Biochemist: The target is a bacterial DUF2508 family protein: MIFSGKKRNPPKREEFLKNALKETQKSFENAYKGLENVDDPDLIDLFIYEINAANLRYKVLLRDIKNSETGKT

The starting nanobody, numbered sequentially along its chain, is: QVKLQESGGGLVQPGGSLRLSCASSVPVSSALLSGWYRQAPGKQRELVAGITGFGVALYADSVKGRFTISRDDAKNTVFLQMNSLTTEDTAVYYCNAYIWEGGSTKSYWGQGTQVTVSS

Folding the sequences together gives this model.
Amino acid sequence: MIFSGKKRNPPKREEFLKNALKETQKSFENAYKGLENVDDPDLIDLFIYEINAANLRYKVLLRDIKNSETGKT
Amino acid sequence: QVKLQESGGGLVQPGGSLRLSCASSVPVSSALLSGWYRQAPGKQRELVAGITGFGVALYADSVKGRFTISRDDAKNTVFLQMNSLTTEDTAVYYCNAYIWEGGSTKSYWGQGTQVTVSS
């Protein structure tokens, strides 16, 4: 490589966002699978809270994607 | 007062399709999770499909690839499209929603709609 590349919006950010969405989807699926196998009201509440945590993480990721696309700094 | 009302159940032949609807008296997007359970006679209630407030769809393994959950926020309605039905899908299908109220999760249930898959 004769010259270093110019700075630009790096592919790392796109890959980071893709990976974060994938991990969030896994969190949804894991909590939902837990909910599938329980009858105990306290365990049902536990898995619903975990789904809500994943839901909030999803909300934050969507907001970060939206802010990145509008170029706000 | 949250009210959920199912419709669209009925008798269908194996391999057929059916679409269930759940009308809600409150915005379905305000639920932590809304969706469908089912219960066959003599069996425990089992989870079928759910959709989060931001529209993430989730499925039990037994229905993945055959059933599709969706919602129409303008109509406050959750739908379950059921394809490739078998006799093992025969059950009463209940719409439910989990809503955060007063520091705890509250669950709300419809009255159920019968789905019968039979020749």
């Amino acid at each position: 490589m004769i010259f270093s590349g110019k700075k630009r919006n790096p592919p790392k950010r796109e890959e980071f966002l893709k990976n974060a969405l994938k991990e969030t989807q896994k969190s949804f699926e894991n909590a939902y699978k837990g909910l599938e196998n329980v009858d105990d009201p306290d365990l049902i509440d536990l898995f619903i809270y975990e789904i809500n945590a994943a839901n909030l993480r999803y909300k934050v990721l969507l907001r970060d994607i939206k802010n990145s696309e509008t170029g706000k700094t | 007062q949250v009210k959920l009302q199912e419709s669209g159940g009925g008798l269908v032949q194996p391999g057929g399709s059916l679409r269930l609807s759940c009308a809600s008296s409150v915005p379905v997007s305000s639920a932590l999770l809304s969706g469908w359970y089912r219960q066959a006679p003599g069996k425990q209630r089992e989870l079928v499909a759910g959709i989060t407030g931001f529209g993430v769809a989730l499925y039990a393994d037994s229905v993945k690839g055959r059933f599709t959950i969706s919602r129409d926020d303008a109509k406050n309605t959750v739908f379950l499209q059921m394809n490739s039905l078998t006799t093992e899908d025969t059950a009463v299908y209940y719409c439910n929603a989990y809503i955060w109220e007063g520091g705890s999760t509250k669950s709300y249930w419809g009255q159920g709609t019968q789905v019968t898959v039979s020749s």

All structures and binding effects here come from prediction, not laboratory measurement.

The first mutant makes S104P and T105I in CDR3. S104 has no steady contact, and T105 rests on target I48. What happens to the interaction?

Structural biologist: It is predicted to loosen drastically, leaving no reliable pose. Proline may distort the loop, but the two edits cannot be separated. The starting design remains the reference.

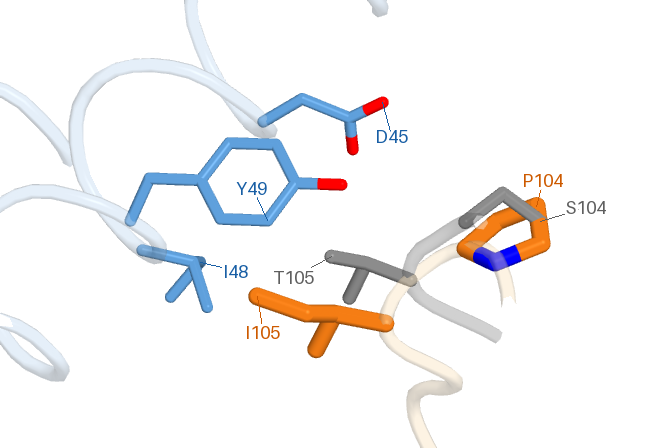
S104P and T105I near target D45, I48 and Y49, with old side chains gray, new ones orange and target residues blue. Throughout, dashed lines are the polar contacts of just the one model drawn; the text goes by what most predictions agree on, which may be fewer bonds.

Biochemist: How would you characterise S104R alone, at that same free serine?

Structural biologist: Improved predicted binding. Arginine lies against target P41 and forms salt bridges with D42 and D45, so its long, positive side chain probably exploits an acidic patch that serine leaves unused. This becomes the reference.

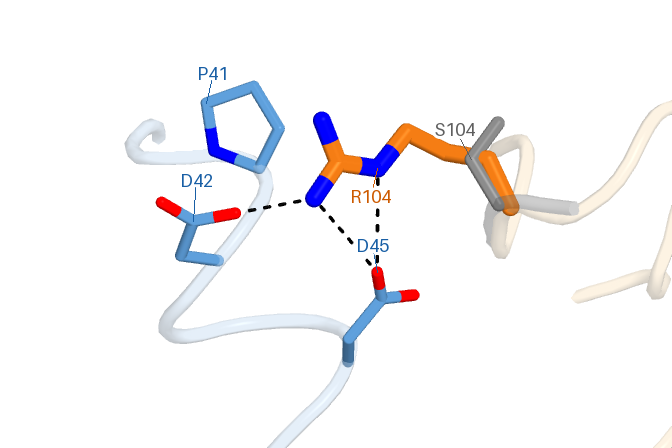
S104R near target P41, D42 and D45, with the old binder laid onto the new pose.

Biochemist: Next come L58W and T105R. L58 in CDR2 contacts target F28 and Y32, while T105 now touches I44 and I48 and hydrogen-bonds to D45. An upgrade?

Structural biologist: No, a severe predicted downgrade, with no dependable pose. Both replacements are much larger, and either could crowd a close-fitting site.

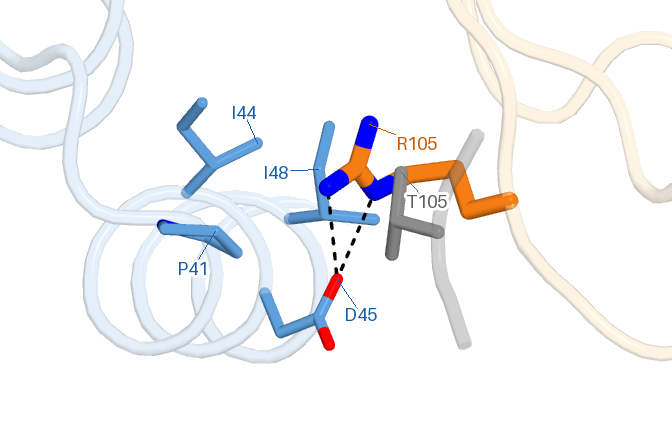
T105R near target P41, I44, D45 and I48.

Biochemist: G53D changes a CDR2 glycine with no lasting contact, and R104I replaces the arginine paired with target D42 and D45. Does this outperform the reference?

Structural biologist: It underperforms badly in the prediction and finds no convincing pose. Isoleucine cannot form salt bridges, though losing glycine's flexibility could also matter.

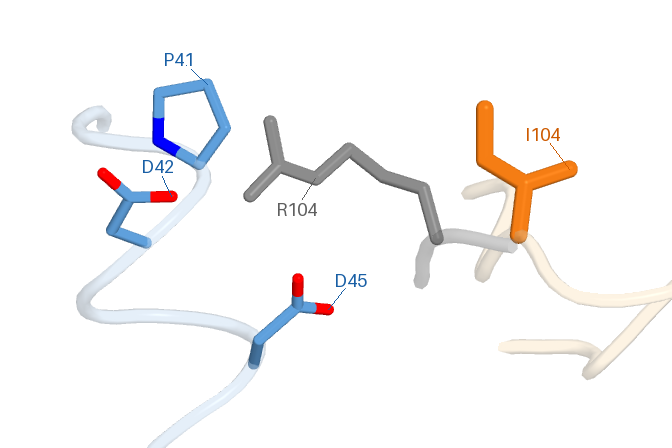
R104I near target P41, D42 and D45, with the mutant laid onto the earlier pose.

Biochemist: What would you expect from V56W with R104K? V56 in CDR2 sits against target F28 and Y58, and R104 holds the acidic pair.

Structural biologist: Expect far weaker binding; the pose becomes uncertain. Keeping a positive charge does not protect this mutant. Tryptophan may be too bulky, or lysine may fail to reproduce arginine's forked hydrogen bonding.

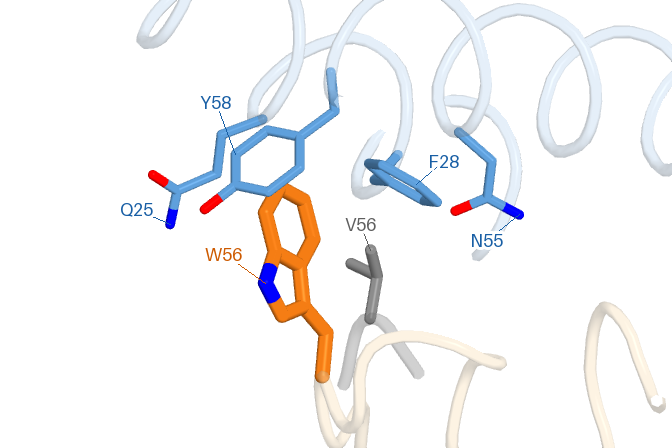
V56W near target Q25, F28, N55 and Y58.

Biochemist: Now L32E in CDR1 and W100I in CDR3. The leucine touches target I48, and the tryptophan touches Y49. What do they do to the interaction?

Structural biologist: They tighten it, by prediction. E32 keeps the contact with target I48 and hydrogen-bonds to N52. I100 reaches target I48, Y49 and N52, and the backbone of binder G103 bonds to Y49. A polar partner and a more compact hydrophobe plausibly fit this helix better, though the credit is shared. Both edits enter the reference.

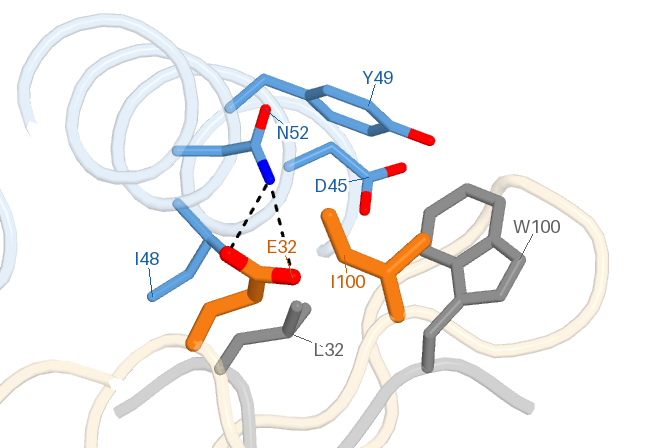
L32E and W100I near target D45, I48, Y49 and N52.

Biochemist: Characterise L58K with R104F. L58 currently lies against target F28, E29 and Y32, and R104 pairs with D42 and D45.

Structural biologist: Heavily impaired predicted binding, without a trustworthy pose. The mutant puts charge beside aromatic rings and removes it beside acids, and either mismatch could be responsible.

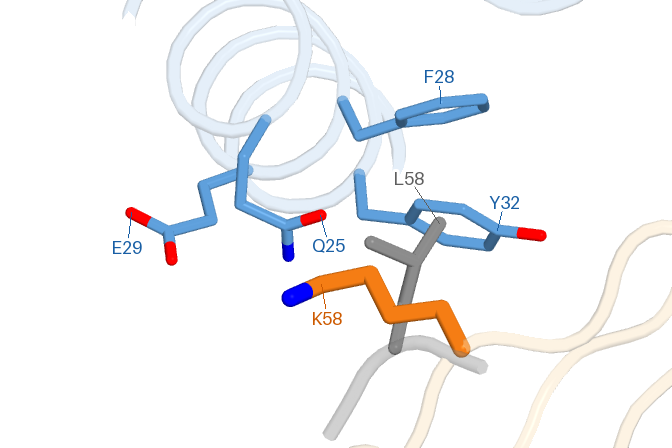
L58K near target Q25, F28, E29 and Y32.

Biochemist: Are F54V and T105V an upgrade? F54 in CDR2 covers target N55, Y58, K59 and L62. T105 touches I44 and I48 and bonds to D45.

Structural biologist: Yes, a predicted upgrade, and the new reference. V54 gives up target L62 but gains F28, while V105 retains the hydrophobic contacts and the backbone bond to D45. Binder E32 also gains hydrogen bonds to target N55. Perhaps the smaller residue at 54 lets the binder settle closer, but this pair alone cannot show that.

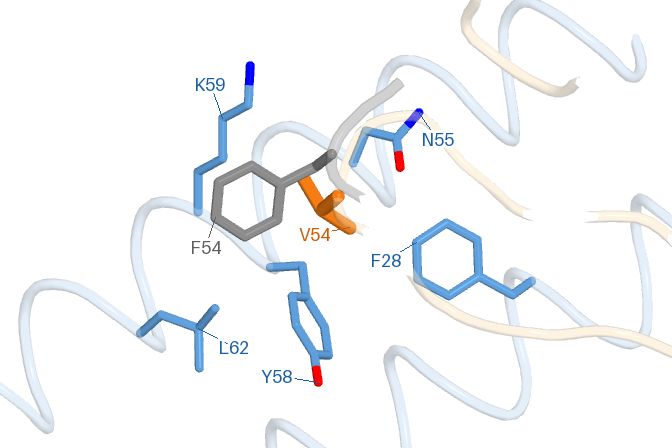
F54V near target F28, N55, Y58, K59 and L62.

Biochemist: L58F alone changes the leucine against target F28, E29 and Y32. Is it fair to say it outperforms the reference?

Structural biologist: No, its predicted performance is far lower. Phenylalanine touches the same residues, so the contacts do not explain the drop. With the tryptophan and lysine mutants also faring poorly, I infer that the site prefers leucine's aliphatic shape.

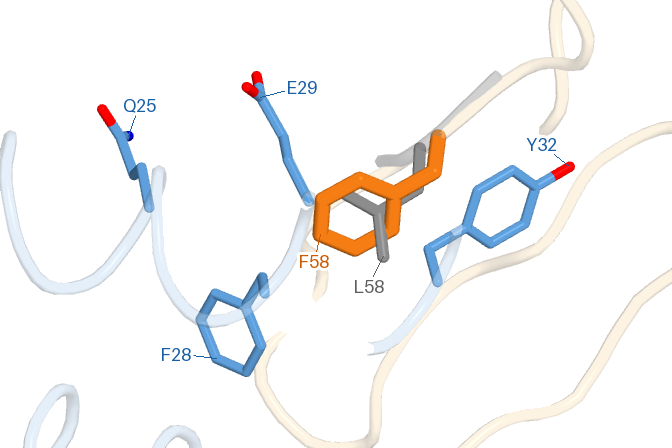
L58F near target Q25, F28, E29 and Y32.

Biochemist: What about A57F with V105P? A57 in CDR2 only grazes target Q25. V105 contacts I44, D45 and I48, with a backbone bond to D45.

Structural biologist: Expect roughly unchanged binding. F57 finds no stable partner. P105 touches target D45, I48 and Y49 but cannot donate a backbone bond, and binder R104 loses target D42. A new backbone bond from binder G53 to target N55 may compensate. The reference stays.

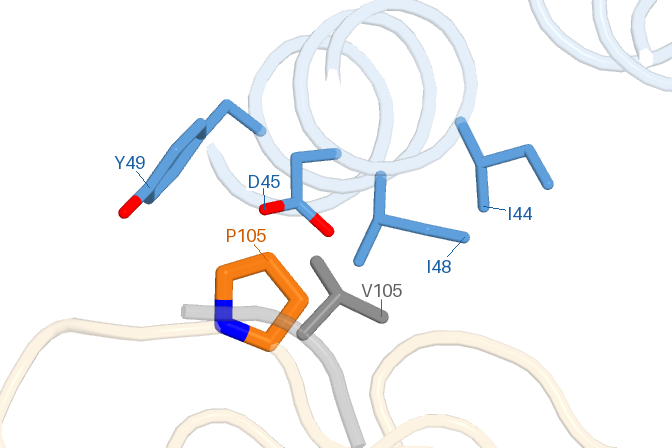
V105P near target I44, D45, I48 and Y49.

Biochemist: V54I changes the valine against target F28, N55, Y58 and K59, and Y98S changes a CDR3 tyrosine against I44 and I48. What is the effect?

Structural biologist: The modelled interaction loosens. I54 keeps valine's partners and adds a backbone bond to target N55, whereas S98 loses I44. The missing ring is the likelier cause, although it is not isolated.

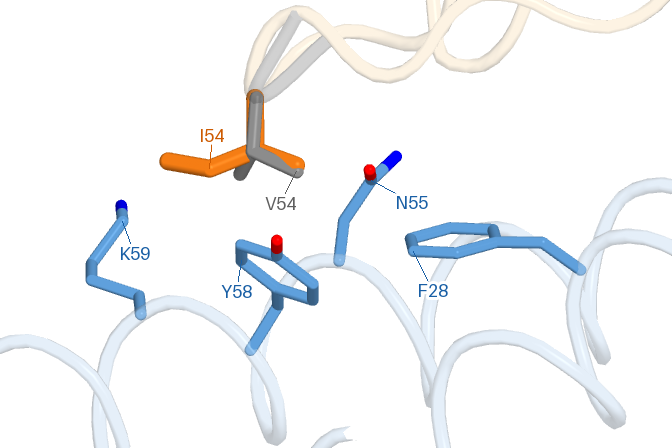
V54I near target F28, N55, Y58 and K59.

Biochemist: Characterise V105T, which restores threonine where valine meets target I44, D45 and I48.

Structural biologist: Essentially unchanged predicted binding, so valine stays. The similarly shaped threonine keeps the hydrophobic contacts and backbone bond, and its hydroxyl also bonds to target D45. This suggests that F54V supplies most of the earlier pair's gain.

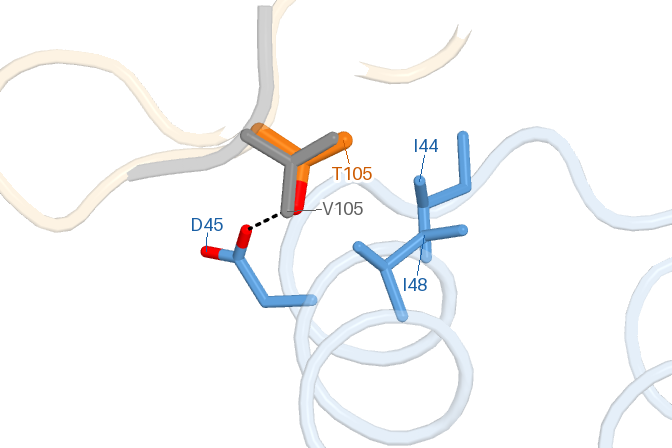
V105T near target I44, D45 and I48.

Biochemist: Is E32N an upgrade? The glutamate touches target I48 and hydrogen-bonds to N52 and N55.

Structural biologist: No, a predicted downgrade. Asparagine still touches target I48 and bonds to N52, but loses N55. It is shorter and uncharged, so it probably spans the two asparagines less well.

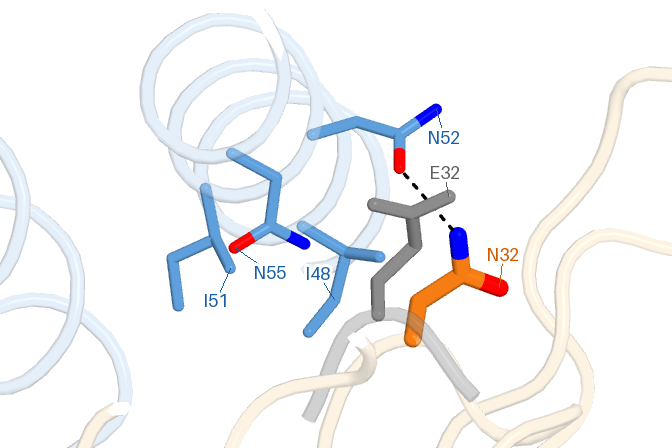
E32N near target I48, I51, N52 and N55.

Biochemist: E32K replaces that same glutamate, and R104F removes the arginine at target D42 and D45. Does this beat the reference?

Structural biologist: It is predicted to fall short. K32 keeps target I48 and N52 but not N55, so length alone seems insufficient. F104 merely brushes target Y49, the salt bridges are gone, and binder V105 loses its backbone bond to D45. Both edits may contribute.

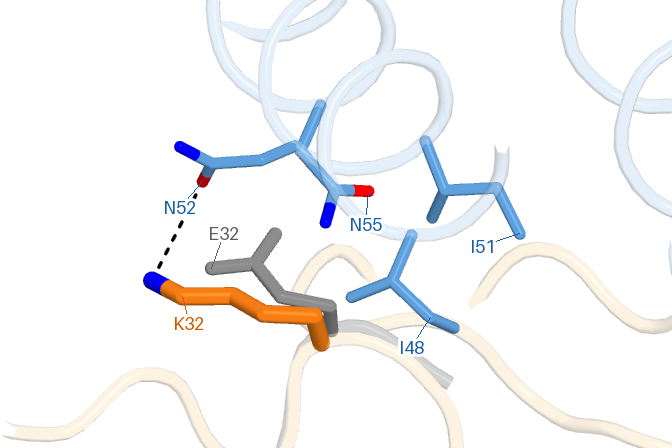
E32K near target I48, I51, N52 and N55.

Biochemist: What would you expect from G50L and Y59L in CDR2? G50 bonds through its backbone to target Y32, which binder Y59 hardly touches.

Structural biologist: Expect much weaker binding. L50 presses against target Y32, while L59 remains marginal. The backbone bonds from binder positions 49 and 50 to that tyrosine disappear, and binder A60 bonds to it instead. A side chain at 50 probably takes space the ring needs, though Y59L may contribute.

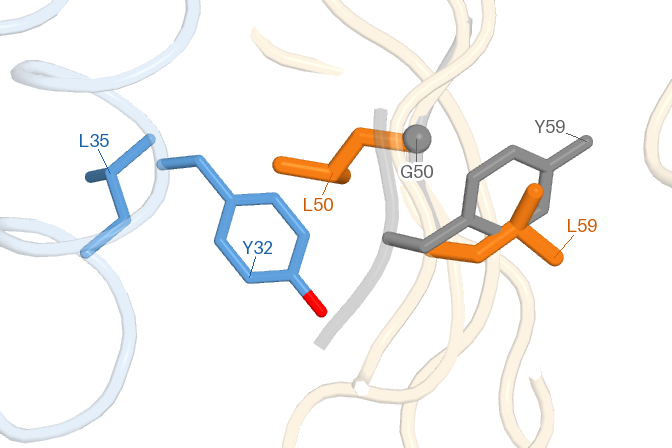
G50L and Y59L near target Y32 and L35.

Biochemist: Now T52V and V54T. T52 in CDR2 touches target F28 and bonds to N55; V54 contacts F28, N55, Y58 and K59. What happens to the interaction?

Structural biologist: Nothing notable; it is predicted to hold. V52 contacts target F28 and I51, and T54 takes over bonding to N55, so the two seem to trade roles. Binder E32 loses target N55 and R104 loses D42, suggesting neither contact is indispensable. The reference is unchanged.

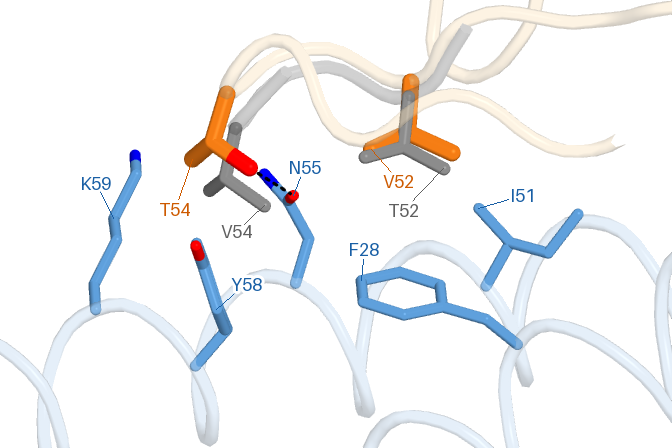
T52V and V54T near target F28, I51, N55, Y58 and K59.

Biochemist: Characterise E32L with V54T. E32 bonds to target N52 and N55, and V54 has the contacts just described.

Structural biologist: Impaired predicted binding. L32 touches target I48 and N52 without hydrogen bonding, while T54 bonds to N55 but loses F28 and Y58. Since V54T is tolerated alongside T52V, suspicion falls on the lost glutamate, without proof.

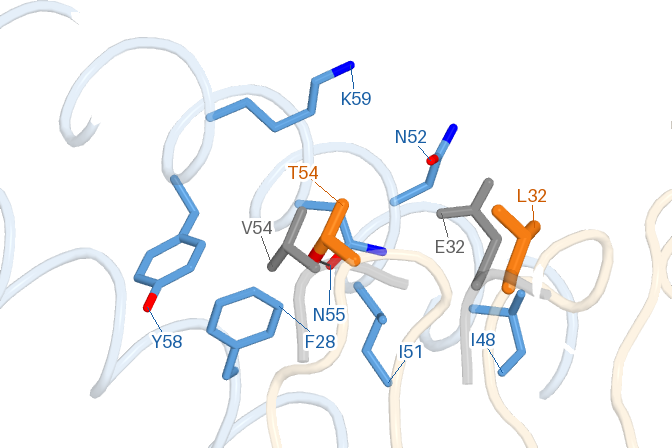
E32L and V54T near target F28, I48, I51, N52, N55, Y58 and K59.

Biochemist: Is G50K with R104N an upgrade? G50 has its backbone bond to target Y32, and R104 its salt bridges to D42 and D45.

Structural biologist: No, a computed downgrade. K50 lies against target Y32, and the backbone bonds from binder positions 49 and 50 vanish again. N104 only skims target Y49. Crowding and lost charge pairing could both be involved.

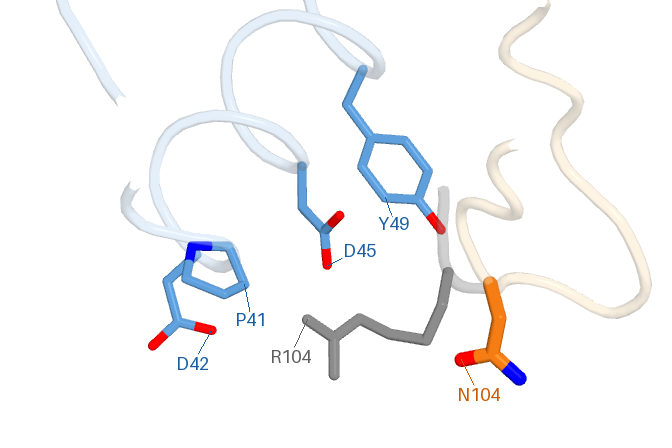
R104N near target P41, D42, D45 and Y49.

Biochemist: Which design is best overall?

Structural biologist: The one carrying L32E, F54V, W100I, S104R and T105V. It has a confidently modelled interface and is predicted to bind far better than the start. Its sequence is: QVKLQESGGGLVQPGGSLRLSCASSVPVSSAELSGWYRQAPGKQRELVAGITGVGVALYADSVKGRFTISRDDAKNTVFLQMNSLTTEDTAVYYCNAYIIEGGRVKSYWGQGTQVTVSS

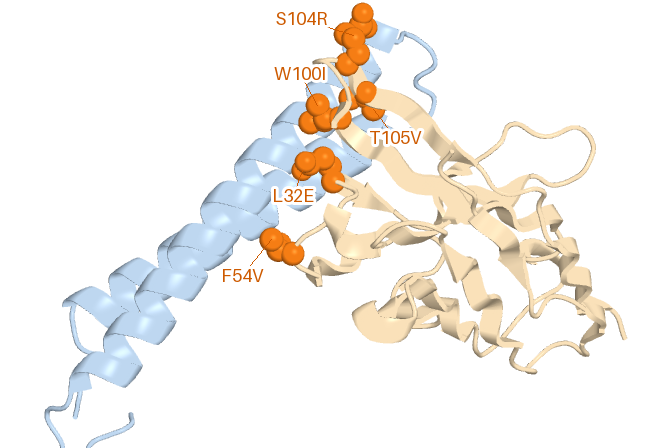
The whole final complex, with the target pale blue, the binder pale orange and side chains that differ from the start as orange spheres.

Biochemist: So what does this target want from a binder?

Structural biologist: The predictions favor arginine at binder position 104 for target D42 and D45, and glutamate at 32 for N52 and N55. Around target I44, I48 and Y49, they favor Y98, I100 and a compact residue at 105, where valine and threonine do about equally well.

For the aromatic patch of target F28, Y32 and Y58, they favor modest side chains: binder V54, V56 and especially L58, with a hydroxyl at 52 or 54 for target N55. Glycine at binder 50 appears to leave room for target Y32, which binder L33 and framework L47 also contact.

Avoid rings at binder 58 and replacing E32. On the less direct evidence of paired edits, also avoid bulk at 50 or 56, shrinking Y98 and giving up R104.